Interviewer: The target is charged multivesicular body protein 3 from Tritrichomonas foetus: MMNQVVRLPEVQATMCKLQQEMQKSGIAQEMMDDAMDAIDDTEPEDQELATKLIYNQIVGEINKAGTKQIEPIPIDPTEIQENPELVKLAAS

The starting nanobody, numbered sequentially along its chain, is: EVQLVESGGGLVQAGGSLGLSCSASGLSSGFHTLGWYRQAPGKQREFVARIGTFGITNYADTVKGRFTISRDNAKNTVYLQMNSLKPEDTAVYYCSSKDSYGDQYWGQGTLVTVSS

Computed backbone of the complex, before any changes:
């Protein structure tokens, strides 16, 4: 397990849901791969929040293009502002 | 309409450095991956470097440790800093953008020549 990242069940479930929504919307797999890498680069204690941020950004792209509206996951903005890496990710 | 314009190409001595930039326009919405490819005469276009939508970078093995990709999202610009250049790096360098749906766009290319 030297080069594997252990993910919380909540993170994995959100990533699975995200992949399903991307496939239904025709979003390229490369974008999911980039998202997974960014989450895995994040400190373990921040990964759940990073996952929610990335989920919401991709859902925003999907919602902009269609008549379907996928609900974003609620995020407390103050939790993001305390972490420069998450601020950078949210600004993407 | 998506337009990619490369700049910074030229002639440089082996061991030298050169910075490329690529200005993207028409990317008014959505997320996209920005990258660099190169094509030497008589060879297939090959991947050089990529910076993903969420900031993750990837490099071809032949350039790791020598080239650095970065992006400025406010300017829709991607950069390639090339250090320790070798004659084998001589090629036309193409900027690339891939949008959320996998559609890929290319610039016209900029020539980099590395002399011995």
């Amino acid at each position: 397990m030297m080069n594997q990242v252990v993910r919380l069940p909540e993170v994995q479930a959100t990533m699975c849901k995200l992949q399903q929504e991307m496939q239904k919307s025709g979003i390229a797999q490369e974008m999911m791969d980039d998202a997974m890498d960014a989450i895995d680069d994040t400190e373990p204690e921040d990964q759940e929040l990073a996952t929610k941020l990335i989920y919401n950004q991709i859902v925003g792209e999907i919602n902009k293009a269609g008549t379907k509206q996928i609900e974003p996951i609620p995020i407390d903005p103050t939790e993001i502002q305390e972490n420069p890496e998450l601020v950078k990710l949210a600004a993407s | 309409e998506v337009q990619l314009v490369e700049s910074g190409g030229g002639l440089v001595q082996a061991g030298g450095s050169l910075g490329l930039s690529c200005s993207a326009s028409g990317l008014s919405s959505g997320f996209h991956t920005l990258g660099w490819y190169r094509q030497a005469p008589g060879k297939q276009r090959e991947f050089v470097a990529r910076i993903g939508t969420f900031g993750i970078t990837n490099y071809a093995d032949t350039v790791k440790g020598r080239f650095t990709i970065s992006r400025d999202n406010a300017k829709n610009t991607v950069y390639l800093q090339m250090n320790s250049l070798k004659p084998e790096d001589t090629a036309v360098y193409y900027c690339s953008s891939k949008d959320s749906y996998g559609d890929q766009y290319w610039g016209q290319g900029t020539l980099v020549t590395v002399s011995s």

Designer: All structures and binding changes here are computed, not measured, and reflect how a predicted interface is rated.

Interviewer: The binder's Phe54, in CDR2, rests against the target's Met31, Asp34, Ala35, Ile54, Ile58 and Leu89. What happens to binding with F54Y?

Designer: Predicted binding decreases, and no reliable pose emerges. In this design, the largely nonpolar site may struggle to accommodate an added hydroxyl.

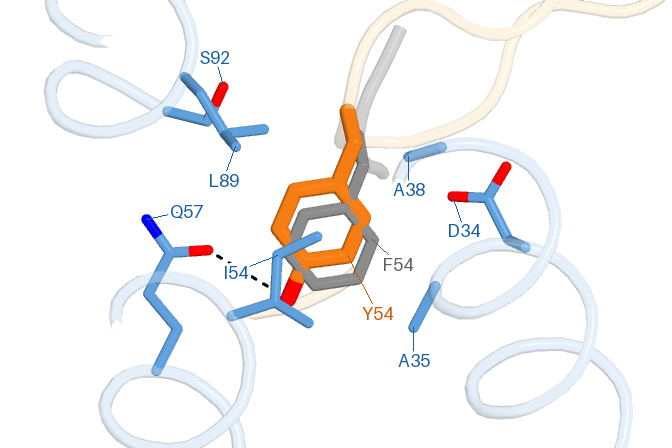
F54Y near the target's Asp34, Ile54 and Gln57, with the old side chain gray, the new one orange and target residues blue. Throughout, dashed lines are the polar contacts of just the one model drawn; a bond that most other predictions lack is treated as absent in the text.

Interviewer: In CDR1, Gly30 hydrogen-bonds through its backbone to the target's Glu61. Which direction does binding move with G30S?

Designer: Nowhere; the prediction stays about flat. Ser30 only grazes Glu61, but the binder's Ser29 gains a hydrogen bond to it, which may compensate.

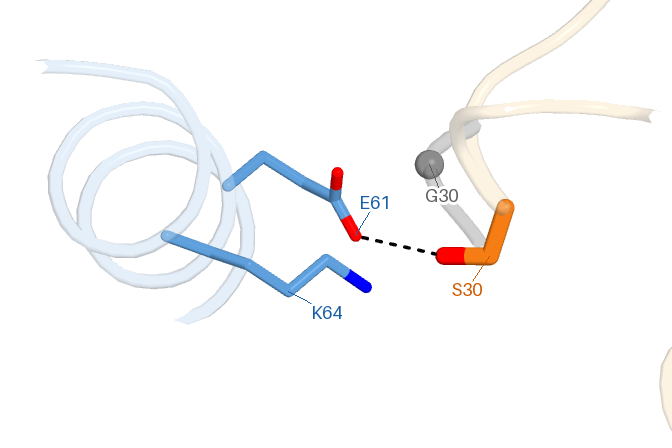
G30S beside the target's Glu61 and Lys64.

Interviewer: Arg50, in CDR2, just brushes the target's Glu30. Does R50G leave binding intact?

Designer: No, it impairs predicted binding, and the pose becomes uncertain. So light a contact hardly explains that. Arginine might supply useful charge near an acidic surface, or support the binder's fold.

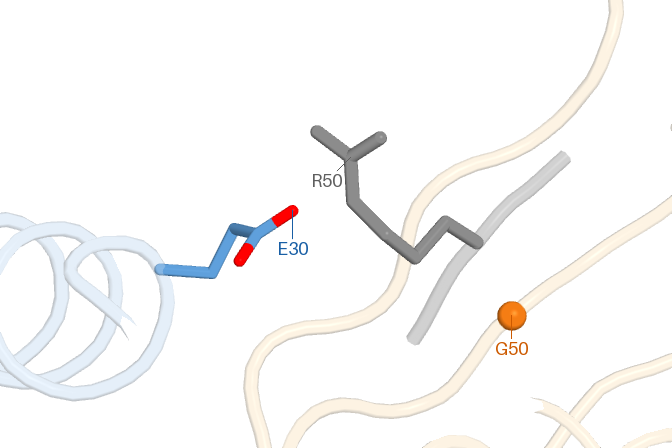
R50G beside the target's Glu30.

Interviewer: Ile56, also in CDR2, lies against the target's Asp37, Ala38 and Asp41. Tighter or looser after I56T?

Designer: Neither, really, in the prediction. Threonine keeps only the Asp37 contact, suggesting that isoleucine's extra nonpolar reach adds little on this acidic stretch. The starting design remains the best so far.

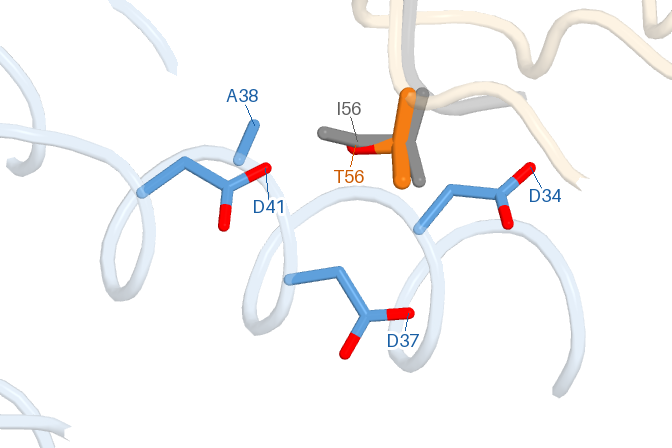
I56T near the target's Asp37, Ala38 and Asp41.

Interviewer: Consider I56G/K98E. Besides that isoleucine, it replaces Lys98 in CDR3, which forms a salt bridge with the target's Glu30. What happens?

Designer: Computed binding decreases, with no dependable pose. One mutation removes a side chain and the other reverses a charge, and this variant cannot separate their effects.

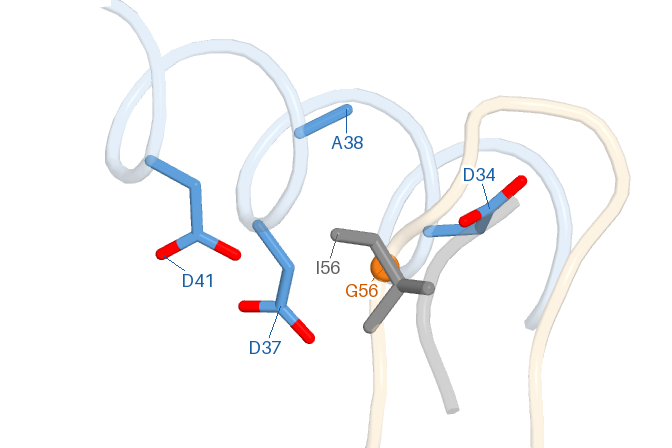
I56G near the target's Asp34, Asp37 and Asp41.

Interviewer: I56R/S100M changes the same isoleucine, along with Ser100 in CDR3, which hydrogen-bonds to the target's Glu61 and, backbone to backbone, to Ala28. Which way does binding move?

Designer: Upward in the model, making this the best design so far. Arg56 forms a salt bridge with the target's Asp37, and contacts Asp34 with a backbone hydrogen bond as well. Met100 keeps the Ala28 bond and settles against Ile27 and Glu61. Charge pairing and added nonpolar contact are both plausible contributors, and both mutations carry forward.

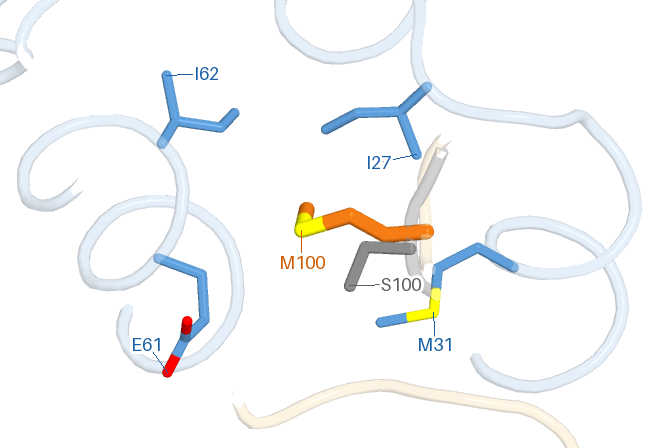
S100M among the target's Ile27, Met31, Glu61 and Ile62.

Interviewer: Does R56K/G102Y leave binding intact? Arg56 holds the target's Asp34 and Asp37, while Gly102, in CDR3, scarcely reaches Ala28.

Designer: No, predicted binding suffers. Lysine preserves arginine's contacts, and Tyr102 meets Ala28 and hydrogen-bonds to the backbone of the target's Gln29. The binder's Phe54 picks up the target's Ser92 but loses Ile58, and its Tyr101 loses Ile27. Those nonpolar losses may outweigh the gains, though either mutation could be responsible.

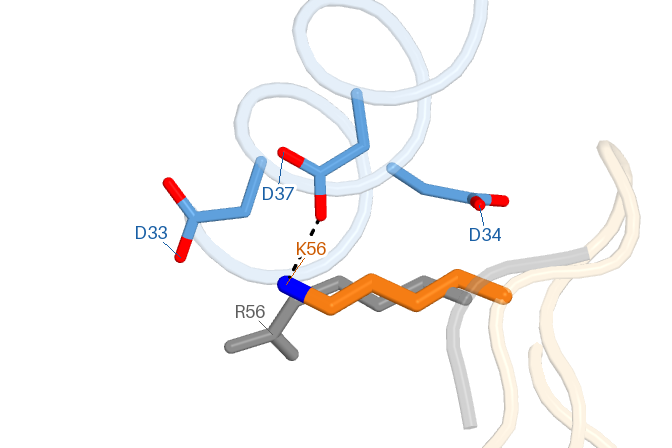
R56K beside the target's Asp33, Asp34 and Asp37.

Interviewer: Thr53, in CDR2, makes a backbone hydrogen bond to the target's Asp34, and Arg56 pairs with Asp37. Tighter or looser after T53Y/R56G?

Designer: Far looser, as modelled, with no trustworthy pose. Glycine cannot make the salt bridge, and tyrosine might crowd the loop, but their shares are unknown.

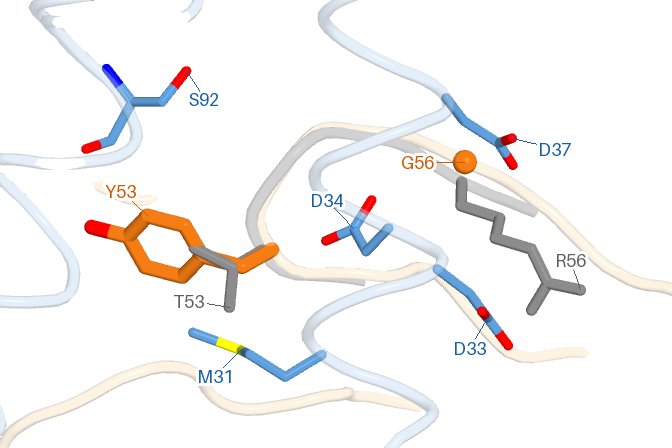
T53Y/R56G laid onto the earlier design's pose, near the target's Met31, Asp34 and Asp37.

Interviewer: Tyr101, in CDR3, lies against the target's Gly26 and Ile27. What happens with Y101Q?

Designer: Predicted binding decreases sharply, and the placement becomes unreliable. This mutation comes alone, so the position matters. A broad ring probably covers that nonpolar bit of target loop better than a flexible, polar glutamine can.

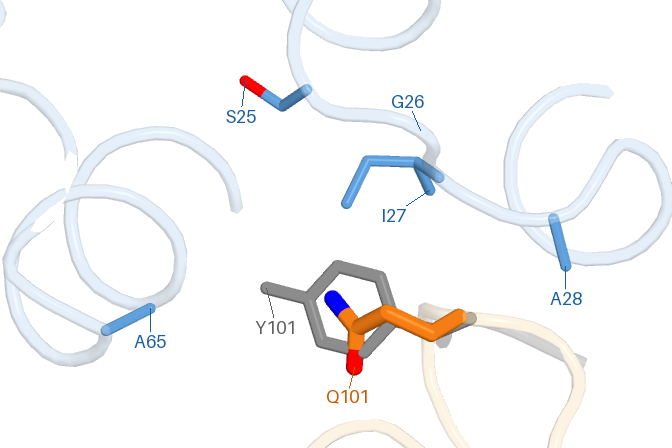
Y101Q near the target's Gly26, Ile27 and Ala28.

Interviewer: Ser29, in CDR1, lightly touches the target's Glu61. Phe54 now has a backbone hydrogen bond to Asp34 and contacts it along with Ala35, Ala38, Ile54 and Ile58. Where does S29G/F54H take binding?

Designer: Steeply downward in the prediction, without a convincing pose. Histidine is smaller and more polar than phenylalanine and may fill the site poorly, though glycine could also loosen CDR1.

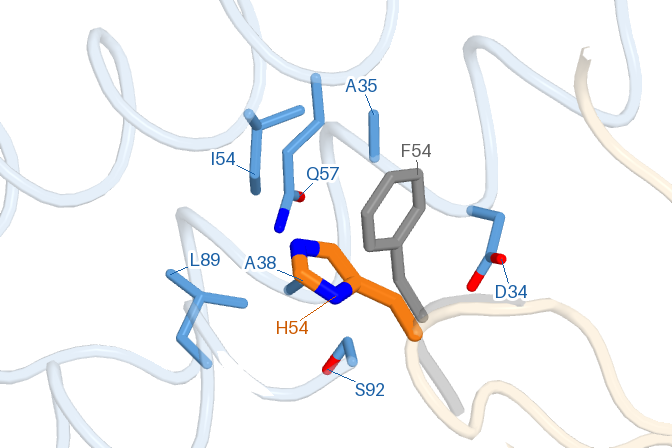
F54H laid onto the earlier design's pose, near the target's Asp34, Ala35, Ala38 and Ile54.

Interviewer: G30Y/F54V replaces the same phenylalanine, plus the glycine whose backbone bonds to the target's Glu61. Does binding stay intact?

Designer: No, it is predicted to be badly impaired, and the model cannot place the binder with confidence. Valine is nonpolar but perhaps too short to stand in for a ring. Tyrosine's bulk at position 30 could also contribute.

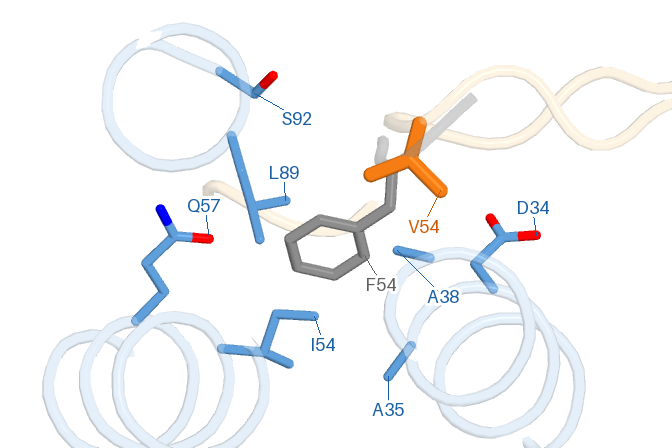
F54V near the target's Ala35, Ile54 and Leu89.

Interviewer: Gly52, in CDR2, is only just in contact with the target's Asp34. Tighter or looser after G52L?

Designer: Neither, really, by the computation. Leucine leans on Asp34, while the binder's Arg56 loses its contact and hydrogen bond there. It looks like an even trade, and I56R/S100M remains the best design so far.

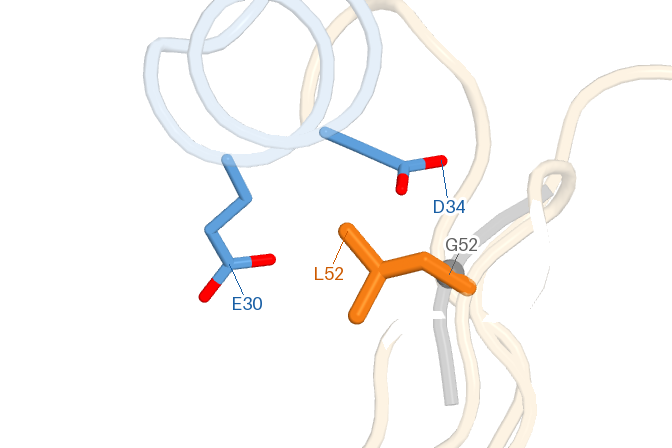
G52L beside the target's Glu30 and Asp34.

Interviewer: What happens with R56G/Y101A, at the arginine paired with the target's Asp37 and the tyrosine covering Gly26 and Ile27?

Designer: Expected binding decreases greatly, with no settled pose. That fits the earlier cost of replacing Tyr101. Every variant carrying Gly56 has also fared worse, though always with a second mutation, so its own cost is unclear.

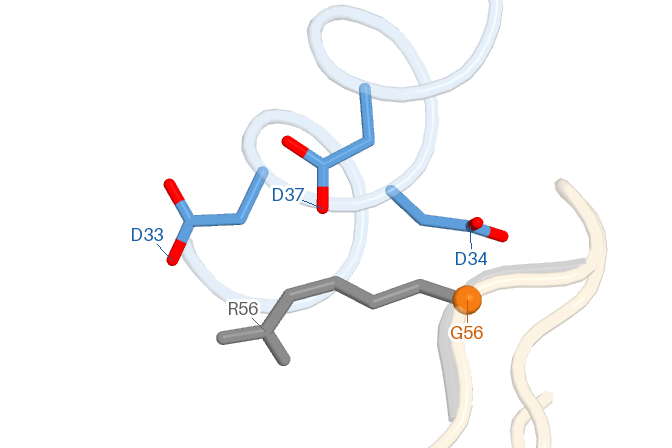
R56G laid onto the earlier design's pose, beside the target's Asp33, Asp34 and Asp37.

Interviewer: Back to Thr53 and its backbone bond to the target's Asp34. Which direction does binding move with T53H?

Designer: Upward, the model predicts, so His53 joins the best design so far. It makes the same backbone bond, and the contacts don't explain the gain.

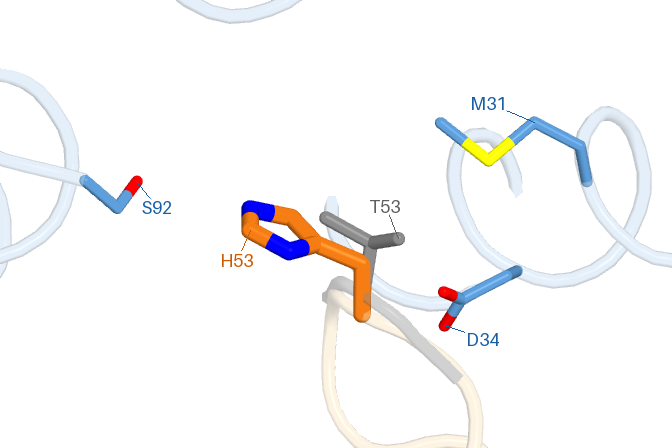
T53H near the target's Met31, Asp34 and Ser92.

Interviewer: Lys98 still has its salt bridge with the target's Glu30. Does K98E alone leave binding intact?

Designer: Yes, and it improves the prediction, so it carries forward. Glu98 merely skims the target's Ala28, the salt bridge is gone, and the binder's Phe54 loses contact with Met31. None of that accounts for a gain. The bridge appears dispensable here, and the earlier I56G/K98E loss may reflect the glycine or the different background.

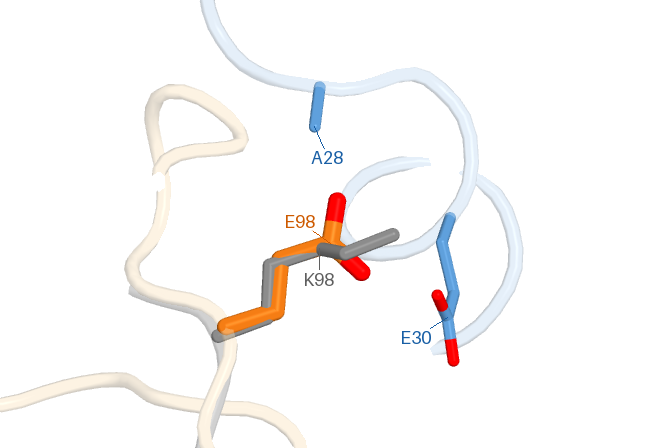
K98E near the target's Ala28 and Glu30.

Interviewer: Gly30 retains its backbone bond to the target's Glu61. Phe54 bonds to Asp34 and sits among Ala35, Ala38, Ile54, Ile58 and Leu89. Tighter or looser after G30I/F54Y?

Designer: Tighter, as predicted, giving a new best design so far. Ile30 rests on Glu61 in place of the backbone bond. Tyr54 keeps most of the ring's contacts, drops Ile58 and gains a hydrogen bond to the target's Gln57, while the binder's Tyr101 loses Gly26. F54Y alone lowered predicted binding in the starting design. Perhaps the accumulated mutations now position its hydroxyl to find a partner, or perhaps Ile30 supplies the gain.

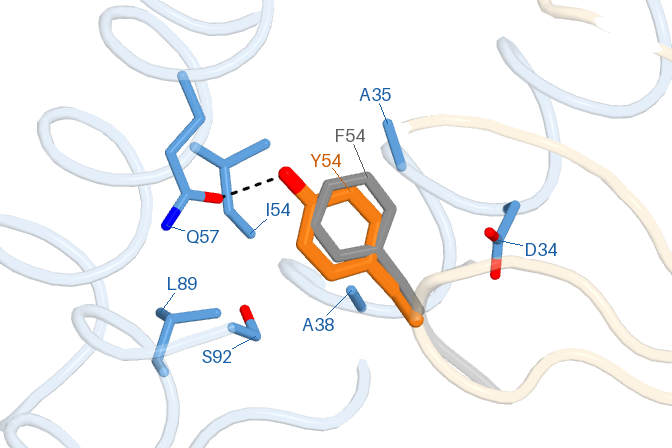
F54Y among the target's Asp34, Ala35, Ile54, Gln57 and Leu89.

Interviewer: Which design comes out best overall?

Designer: That one, carrying G30I/T53H/F54Y/I56R/K98E/S100M. Its interface is modelled with confidence, and its predicted binding is far better than the starting design's. Its sequence is: EVQLVESGGGLVQAGGSLGLSCSASGLSSIFHTLGWYRQAPGKQREFVARIGHYGRTNYADTVKGRFTISRDNAKNTVYLQMNSLKPEDTAVYYCSSEDMYGDQYWGQGTLVTVSS

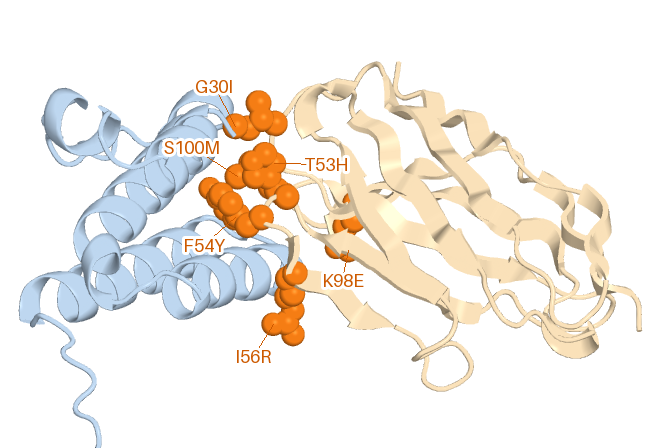
The whole final complex, with the target pale blue, the binder pale orange and side chains that differ from the start as orange spheres.

Interviewer: What does this target want from a binder?

Designer: The predictions favor aromatic rings at binder positions 54 and 101. The first sits among the target's Ala35, Ala38, Ile54 and Leu89, where phenylalanine serves and tyrosine depends on context. The second, a tyrosine, covers Ile27. The binder's Phe31, never varied, adds another ring against Met31, Gln57, Ile58 and Glu61.

On the acidic helix, they favor arginine: in the final model, the binder's Arg50 pairs with the target's Glu30, and Arg56 with both Glu30 and Asp37. Binder positions 53 to 56 make backbone hydrogen bonds to Asp34, with histidine preferred over threonine at 53. Nonpolar Ile30 and Met100 rest on the target's Glu61, beside a hydrogen bond from the binder's Ser29, though each arrived with a partner mutation.

They disfavor glycine at 50, glutamine at 101 and, on the evidence of paired mutations only, glycine at 56 or smaller side chains at 54. Positive charge is not favored everywhere, since glutamate outdoes lysine at 98 in the later design. A mutation that fares poorly in one background can belong to a better design in another.